# Fitting a minibinder to a Rieske domain

A tryptophan sits between a proline and a histidine in a surface loop of our target, a Rieske domain-containing protein from a Marinimicrobia bacterium. We approach that loop with a helical minibinder of 79 residues. Every structure and every effect on binding that you meet here is computed, and none is measured.

Here is the target: MTNWTKLTDCRNLPVQQGRVVVVNEKPIAVFNIDGEFTAMDNRCPHRGGSLGDGEIEGEIVTCPWHGWQFNCRTGRAVENSSITVPTFPVDVRPDGLFVRID

And here is the starting binder: SMISPRFLFNMLDGALLDLAEFRRAAARGEDVREIIEDVRNTVRAFERMTARRPADEDVKREVGRELRAILDEVERALR

Computed backbone of the complex, before any changes:
Amino acid sequence: MTNWTKLTDCRNLPVQQGRVVVVNEKPIAVFNIDGEFTAMDNRCPHRGGSLGDGEIEGEIVTCPWHGWQFNCRTGRAVENSSITVPTFPVDVRPDGLFVRID
Amino acid sequence: SMISPRFLFNMLDGALLDLAEFRRAAARGEDVREIIEDVRNTVRAFERMTARRPADEDVKREVGRELRAILDEVERALR
């Protein structure tokens, strides 16, 4: 069954910032990249650092633990294109942001 | 824009977790090379980011000092 889940407290996320939101027990990194909201798995594939707590420059997030970098829109690791963090669609609605994780 | 103090302290937190893992592995005689490389990567990332963007100078100095101390400890195992 395909479900959209409302992202609590993400409508006010400032441009060029990220936030960690738990959706159905899964931590999701949500980013506001130049006015467009993106979502991906929060767990850095290296050692599990929190991507939603990362630093953003352009559309690239840097994991705080070991400095791995990922494109916030595609989940692709900058220095190793064979590594990709799962991404999830975000739907902007009048009553908030919704994400679909399957 | 400025690097957030929270991000810099999160880098230190990650390195402190690596240091704890390093100490346990070294005490057990286990291979520590990957842990040392992880600490090196954190220091490289810290230096790269703080060279490119401004940060609160007191936070930058404190985190930098602590990261270097951690790196120095783990690299002593290579002698």

The site runs from a basic end, the target's His46 and Arg47, through the loop of Pro64, Trp65 and His66, to an acidic end of Asp53, Glu55 and Glu57. The binder lays its first two helices across it. At each step, a script makes substitutions in the best design so far, and we compare the result with that design.

## R52F/R53P

We begin with binder Arg52, in helix 2, which forms a salt bridge with the target's Glu57. Binder Arg53, in the following loop, rests against Glu55 and pairs with its charge.

With R52F/R53P introduced, the predicted affinity falls. The variant has no reliable placement on the target. Removing both positive charges beside an acidic strand is a plausible cause, and we keep the starting design.

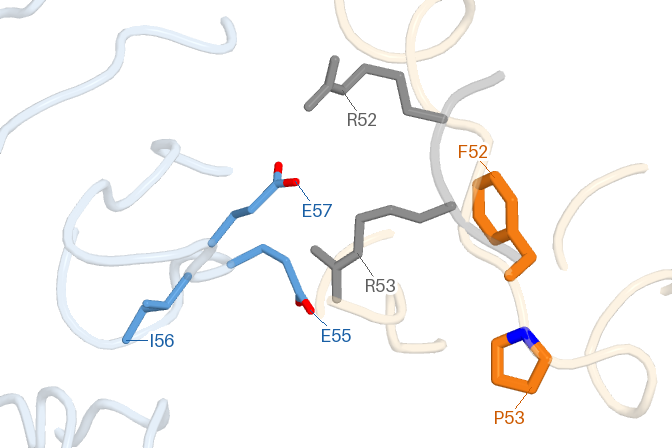
R52F/R53P is overlaid on the earlier pose near Glu55, Ile56 and Glu57, with old side chains in gray, new ones in orange and target residues in blue. Only one of the repeated predictions is pictured each time, with dashes for its possible hydrogen bonds; some don't hold up in repeat predictions, and the text doesn't count them.

## R6K/R53K

Binder Arg6, in helix 1, forms a salt bridge with the target's Asp53, while binder Arg53 pairs with Glu55.

The computed effect of R6K/R53K is favorable for binding. Both lysines keep their salt bridges, though Lys53 lacks the arginine's packing against Glu55. These contacts don't explain the gain, and we cannot credit either lysine alone. This becomes the best design so far.

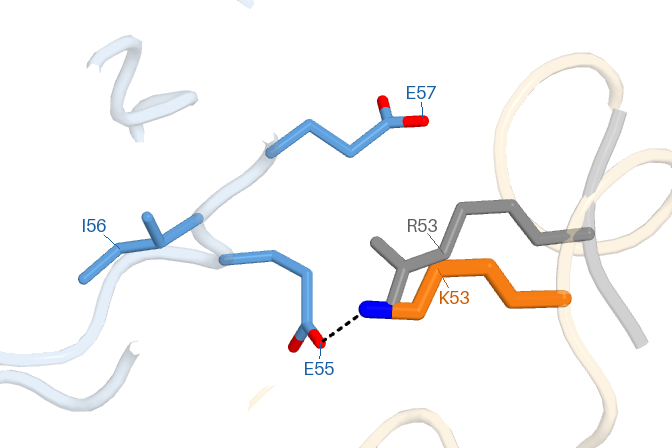
R53K is shown beside the target's Glu55, Ile56 and Glu57.

## M2Y/K53N

Met2, in the binder's opening loop, only grazes the target's Glu55, the salt-bridge partner of binder Lys53.

The binder with M2Y/K53N is predicted to be a far weaker hit, and its position becomes uncertain. Asparagine is short and neutral, so the lost charge pair may be responsible, although the bulky tyrosine could contribute.

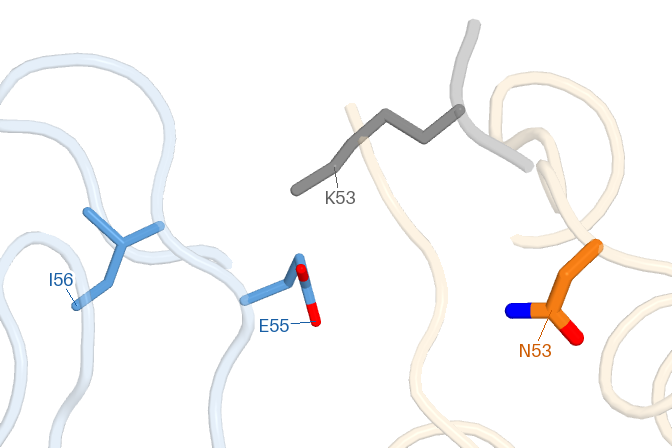
K53N is overlaid on the earlier pose beside the target's Glu55 and Ile56.

## F7N/G14M

Now look at helix 1. Binder Phe7 lies against the target's Gly54, Glu55, Thr62 and Pro64, and binder Gly14 just brushes Trp65.

If the binder acquires F7N/G14M, the complex is expected to be much less stable. No convincing pose emerges. A small polar amide probably cannot cover the surface that the ring covers, and methionine may crowd a spot where glycine takes almost no room.

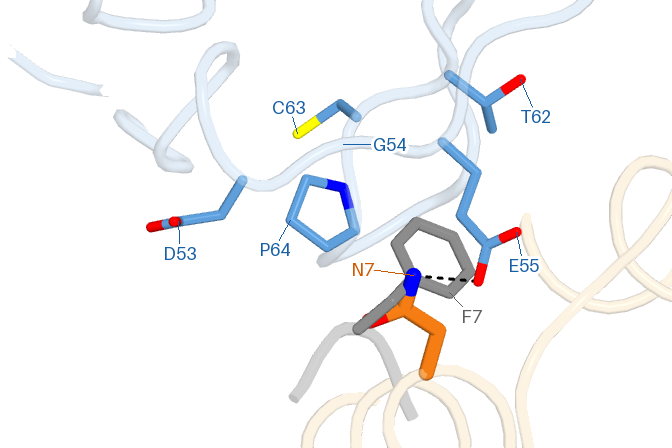
F7N is shown with the target's Gly54, Glu55, Thr62 and Pro64.

## S4Y/F7W

Here Phe7 becomes a larger aromatic over that same patch. Binder Ser4, in the opening loop, has only a glancing contact with the target's Glu55.

With S4Y/F7W in place, the modelled affinity drops sharply, and the binder has no dependable pose. Tryptophan may be too large for the patch, though the added tyrosine prevents a clean test.

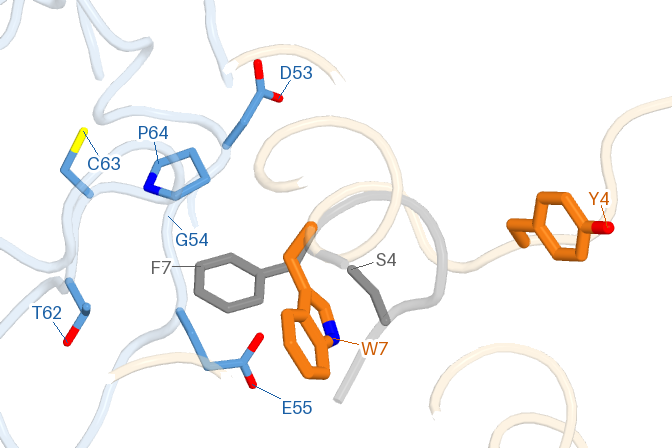
S4Y/F7W is overlaid on the earlier pose near the target's Gly54, Glu55, Thr62 and Pro64.

## K6I/F7I

Two neighbors in helix 1 become isoleucine: Lys6, which pairs with the target's Asp53, and Phe7, which covers the patch beside Pro64.

The predicted effect of K6I/F7I is strongly unfavorable, and the docking is again unresolved. We lose a charge and trade a flat ring for a branched side chain, and either could hurt.

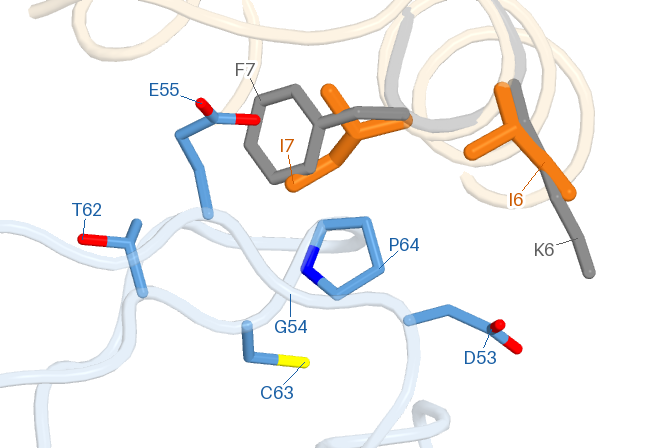
K6I/F7I is overlaid on the earlier pose near the target's Asp53, Gly54, Glu55 and Pro64.

## F7N/N10Y

Binder Phe7 and Asn10, a helical turn apart, both rest on the target's Pro64.

The binder with F7N/N10Y comes out as a far weaker predicted hit, with no trustworthy placement. A ring at position 10 apparently does not make up for the one removed at position 7.

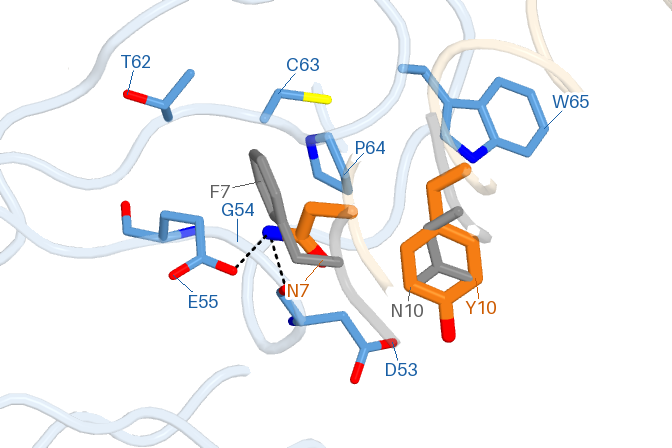
F7N/N10Y is shown around the target's Asp53, Thr62, Pro64 and Trp65.

## K6R/M49R

Binder Lys6, paired with the target's Asp53, returns to arginine. Met49, in helix 2, lies against the target's Glu55.

Assuming the binder takes on K6R/M49R, the modelled complex is much less stable, and no clear pose remains. Arg6 is compatible with the starting pose, so suspicion falls on Arg49. Even beside a glutamate, this position may need nonpolar packing more than charge.

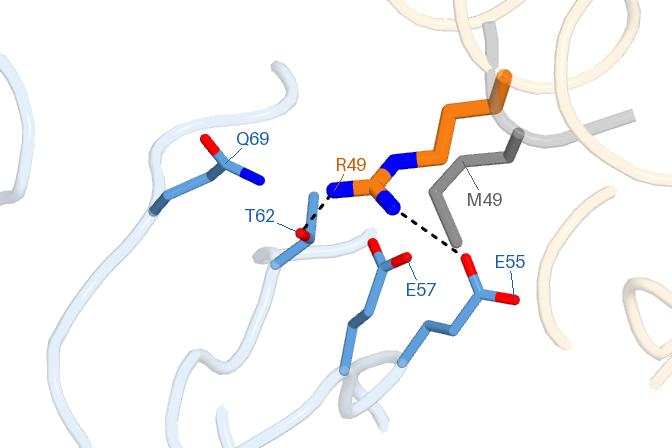
M49R is shown with the target's Glu55, Glu57, Thr62 and Gln69.

## K6R/E21Y/K53P

Binder Lys6 and Lys53 pair with the target's Asp53 and Glu55, respectively. Binder Glu21, in helix 1, lies at the edge of contact with Arg47.

With K6R/E21Y/K53P introduced, the computed affinity falls. Arg6 now only skims the target's Asp53, Tyr21 hardly reaches Arg47, and Pro53 makes no lasting contact. Binder Phe7 also slips off Thr62. The missing salt bridges are a likely explanation.

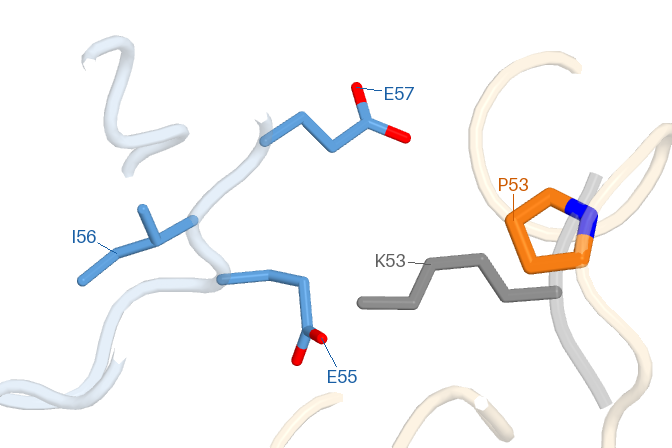
K53P is shown beside the target's Glu55, Ile56 and Glu57.

## A45H/K53Y

Binder Ala45, in helix 2, sits just within reach of the target's Gly67, and Lys53 holds its salt bridge with Glu55.

The modelled effect of A45H/K53Y on binding is strongly unfavorable. Yet His45 settles against the target's His66 and Gly67, and Tyr53 hydrogen-bonds to Glu57. Notice the cost: the salt bridge goes, binder Phe7 leaves Thr62, and binder Met11 leaves Pro64. The new contacts seem to come at the expense of helix 1's seating.

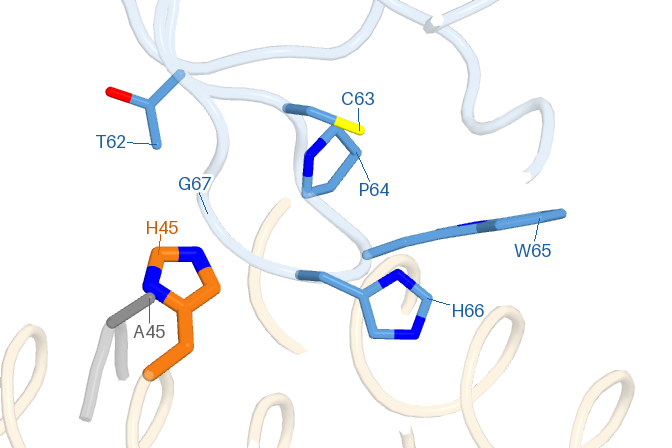
A45H is shown with the target's Thr62, Pro64, His66 and Gly67.

## N10L/D18S

Along helix 1, binder Asn10 rests on the target's Pro64, and binder Asp18 hydrogen-bonds to His66.

The binder with N10L/D18S is predicted to be a stronger hit. Leu10 lies against both Pro64 and Asp53 of the target, while Ser18 preserves the hydrogen bond. Leucine's nonpolar branch probably suits the proline ring, and it favors a helix more than asparagine does, but serine may share the credit. We carry both forward.

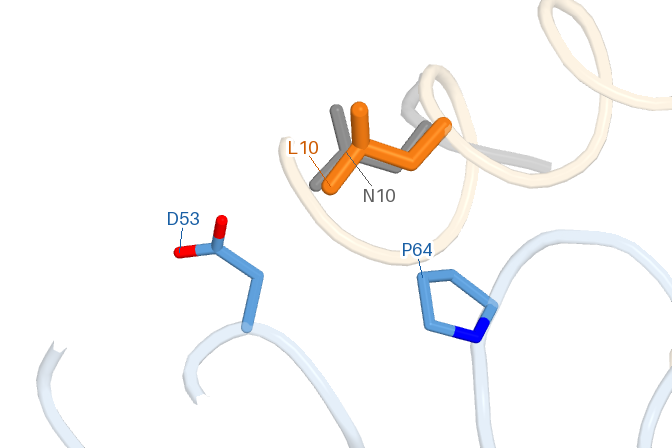
N10L is shown beside the target's Asp53 and Pro64.

## I3M/F7D

Binder Ile3, in the opening loop, leans on the target's Glu55, which Phe7 also touches along with Gly54, Thr62 and Pro64.

Should the binder acquire I3M/F7D, the complex is expected to be far less stable. Its pose is undetermined. Aspartate removes the ring and brings a negative charge toward the target's own acids, making it the likelier culprit.

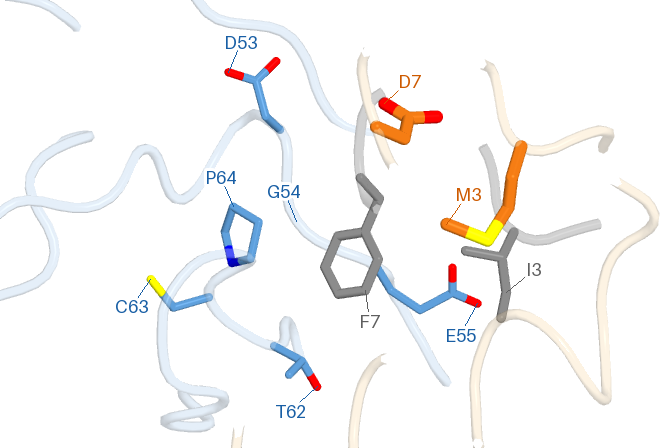
I3M/F7D is shown near the target's Asp53, Glu55, Thr62 and Pro64.

## I3R/D38W

Ile3 again starts against the target's Glu55. Binder Asp38, in helix 2, hydrogen-bonds to His46, forms a salt bridge with Arg47 and rests on His66.

With I3R/D38W introduced, the predicted affinity falls steeply. Arg3 pairs with the target's Glu55 and Glu57, but binder Lys53 loses its bridge to Glu55. Trp38 keeps the His46 hydrogen bond and lies across His46, Arg47 and His66, with no charge to offer. Arg3 may simply displace an existing partner, while tryptophan may suit this polar corner poorly.

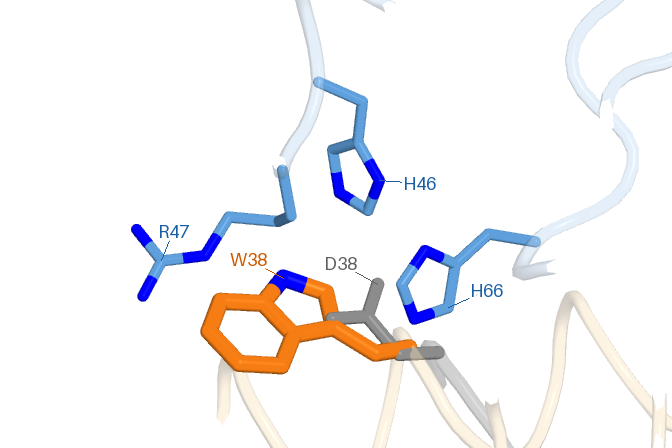
D38W is shown with the target's His46, Arg47 and His66.

## K6R/D13K

Both positions lie in helix 1, where Lys6 pairs with the target's Asp53 and Asp13 makes slight contact with Trp65.

The computed effect of K6R/D13K is unfavorable for binding. Arg6 retains the salt bridge, and Lys13 finds no consistent partner on the target. So small a change in contacts leaves the decline unexplained.

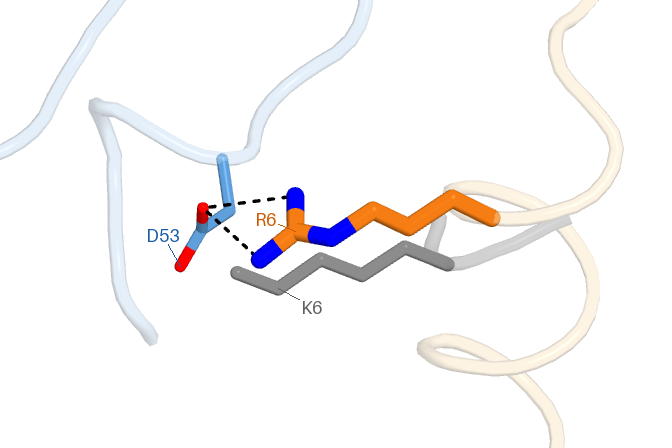
K6R is shown beside the target's Asp53.

## F7D/R52Y

Binder Phe7 covers the patch between the target's Gly54 and Pro64, and binder Arg52 forms its salt bridge with Glu57.

The binder with F7D/R52Y is a much weaker hit in the prediction and cannot be placed with confidence. Losing the ring and a charge pair together probably loosens both helices at the acidic end.

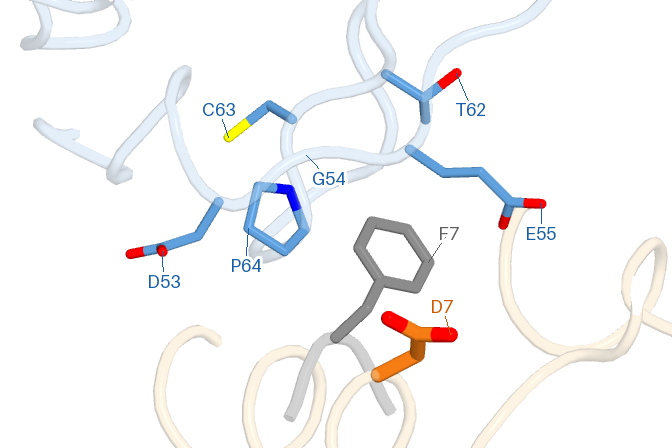
F7D is shown with the target's Asp53, Gly54, Glu55, Thr62 and Pro64.

## L10F/M11V/K53A

Binder Leu10 and Met11 both lie on the target's Pro64, with Leu10 also reaching Asp53. Binder Lys53 pairs with Glu55.

Assuming the binder acquires L10F/M11V/K53A, the computed complex is far less stable, with no settled pose. A larger side chain beside a shorter one may spoil the fit around the proline, but the missing lysine is also a suspect.

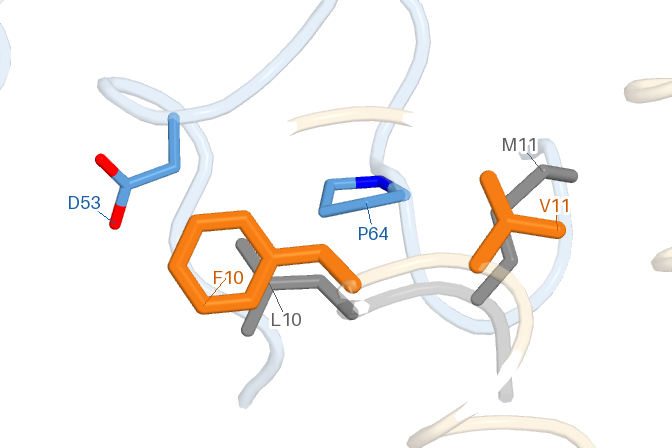
L10F/M11V is shown beside the target's Asp53 and Pro64.

## I3L/K6R/A45V

Binder Ile3 leans on the target's Glu55, Lys6 pairs with Asp53, and Ala45 grazes Gly67.

With I3L/K6R/A45V introduced, the predicted affinity rises. Leu3 and Arg6 keep their predecessors' contacts, and Val45 lightly touches the target's Thr62 and Gly67. The gains appear elsewhere: the backbone of binder Gly14 hydrogen-bonds to His66, binder Asn41 bonds to that histidine's backbone, and binder Arg48 pairs with Glu57. A subtle reseating of the helices could explain this, though no single substitution can claim it. We keep all three.

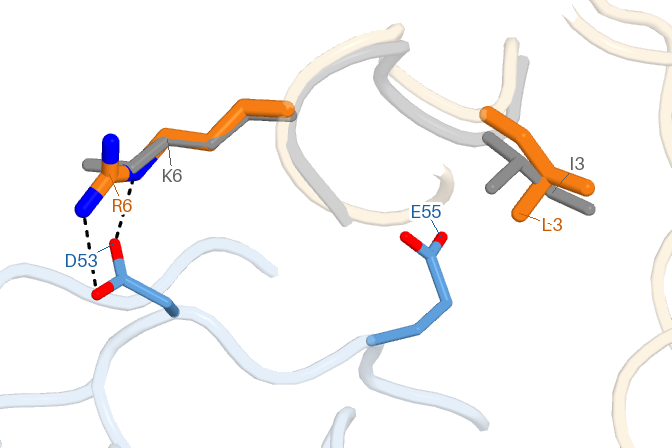
I3L/K6R is shown beside the target's Asp53 and Glu55.

## What this target wants

That last design is the best overall, with a confidently modelled interface and far better predicted binding than the start. It carries I3L/N10L/D18S/A45V/R53K, and position 6 is back to arginine.

Here is its sequence: SMLSPRFLFLMLDGALLSLAEFRRAAARGEDVREIIEDVRNTVRVFERMTARKPADEDVKREVGRELRAILDEVERALR

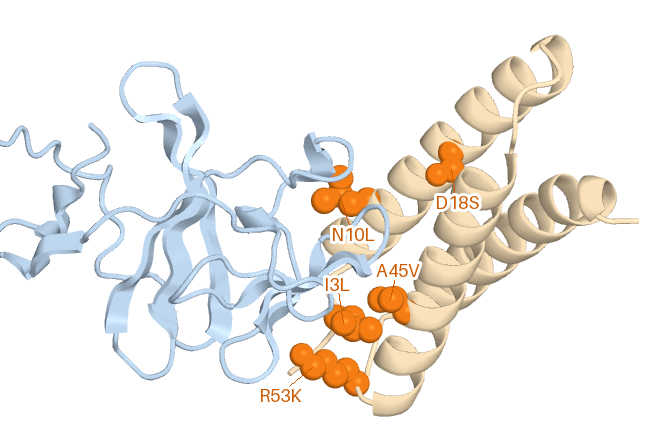
The final complex is shown with the target in pale blue, the binder in pale orange and the side chains that differ from the start as orange spheres.

Since substitutions always come in groups here, take the preferences as inferences. The predictions favor a close nonpolar fit around the target's Pro64, made by binder Phe7, Leu10 and Met11. Every variant that replaces Phe7, whether with something polar, branched or larger, fares far worse in the models. Nearby, binder Leu17 rests on Trp65, and Leu3 and Met49 lie against Glu55.

At the acidic end, the predictions favor long, positive side chains: arginine or lysine at binder position 6 for the target's Asp53, Lys53 for Glu55, and Arg48 and Arg52 for Glu57. Toward the basic end, they favor small or polar residues. Binder Gly14, Ser18 and Asn41 hydrogen-bond to His66, Thr42 to the backbone of Trp65, and Asp38 to His46, while Glu21 pairs with Arg47.

The predictions argue against replacing Phe7, neutralizing binder position 52 or 53, putting arginine at 3 or 49, and placing rings at 10, 38 or 45. They favor modest changes that preserve the existing packing and salt bridges.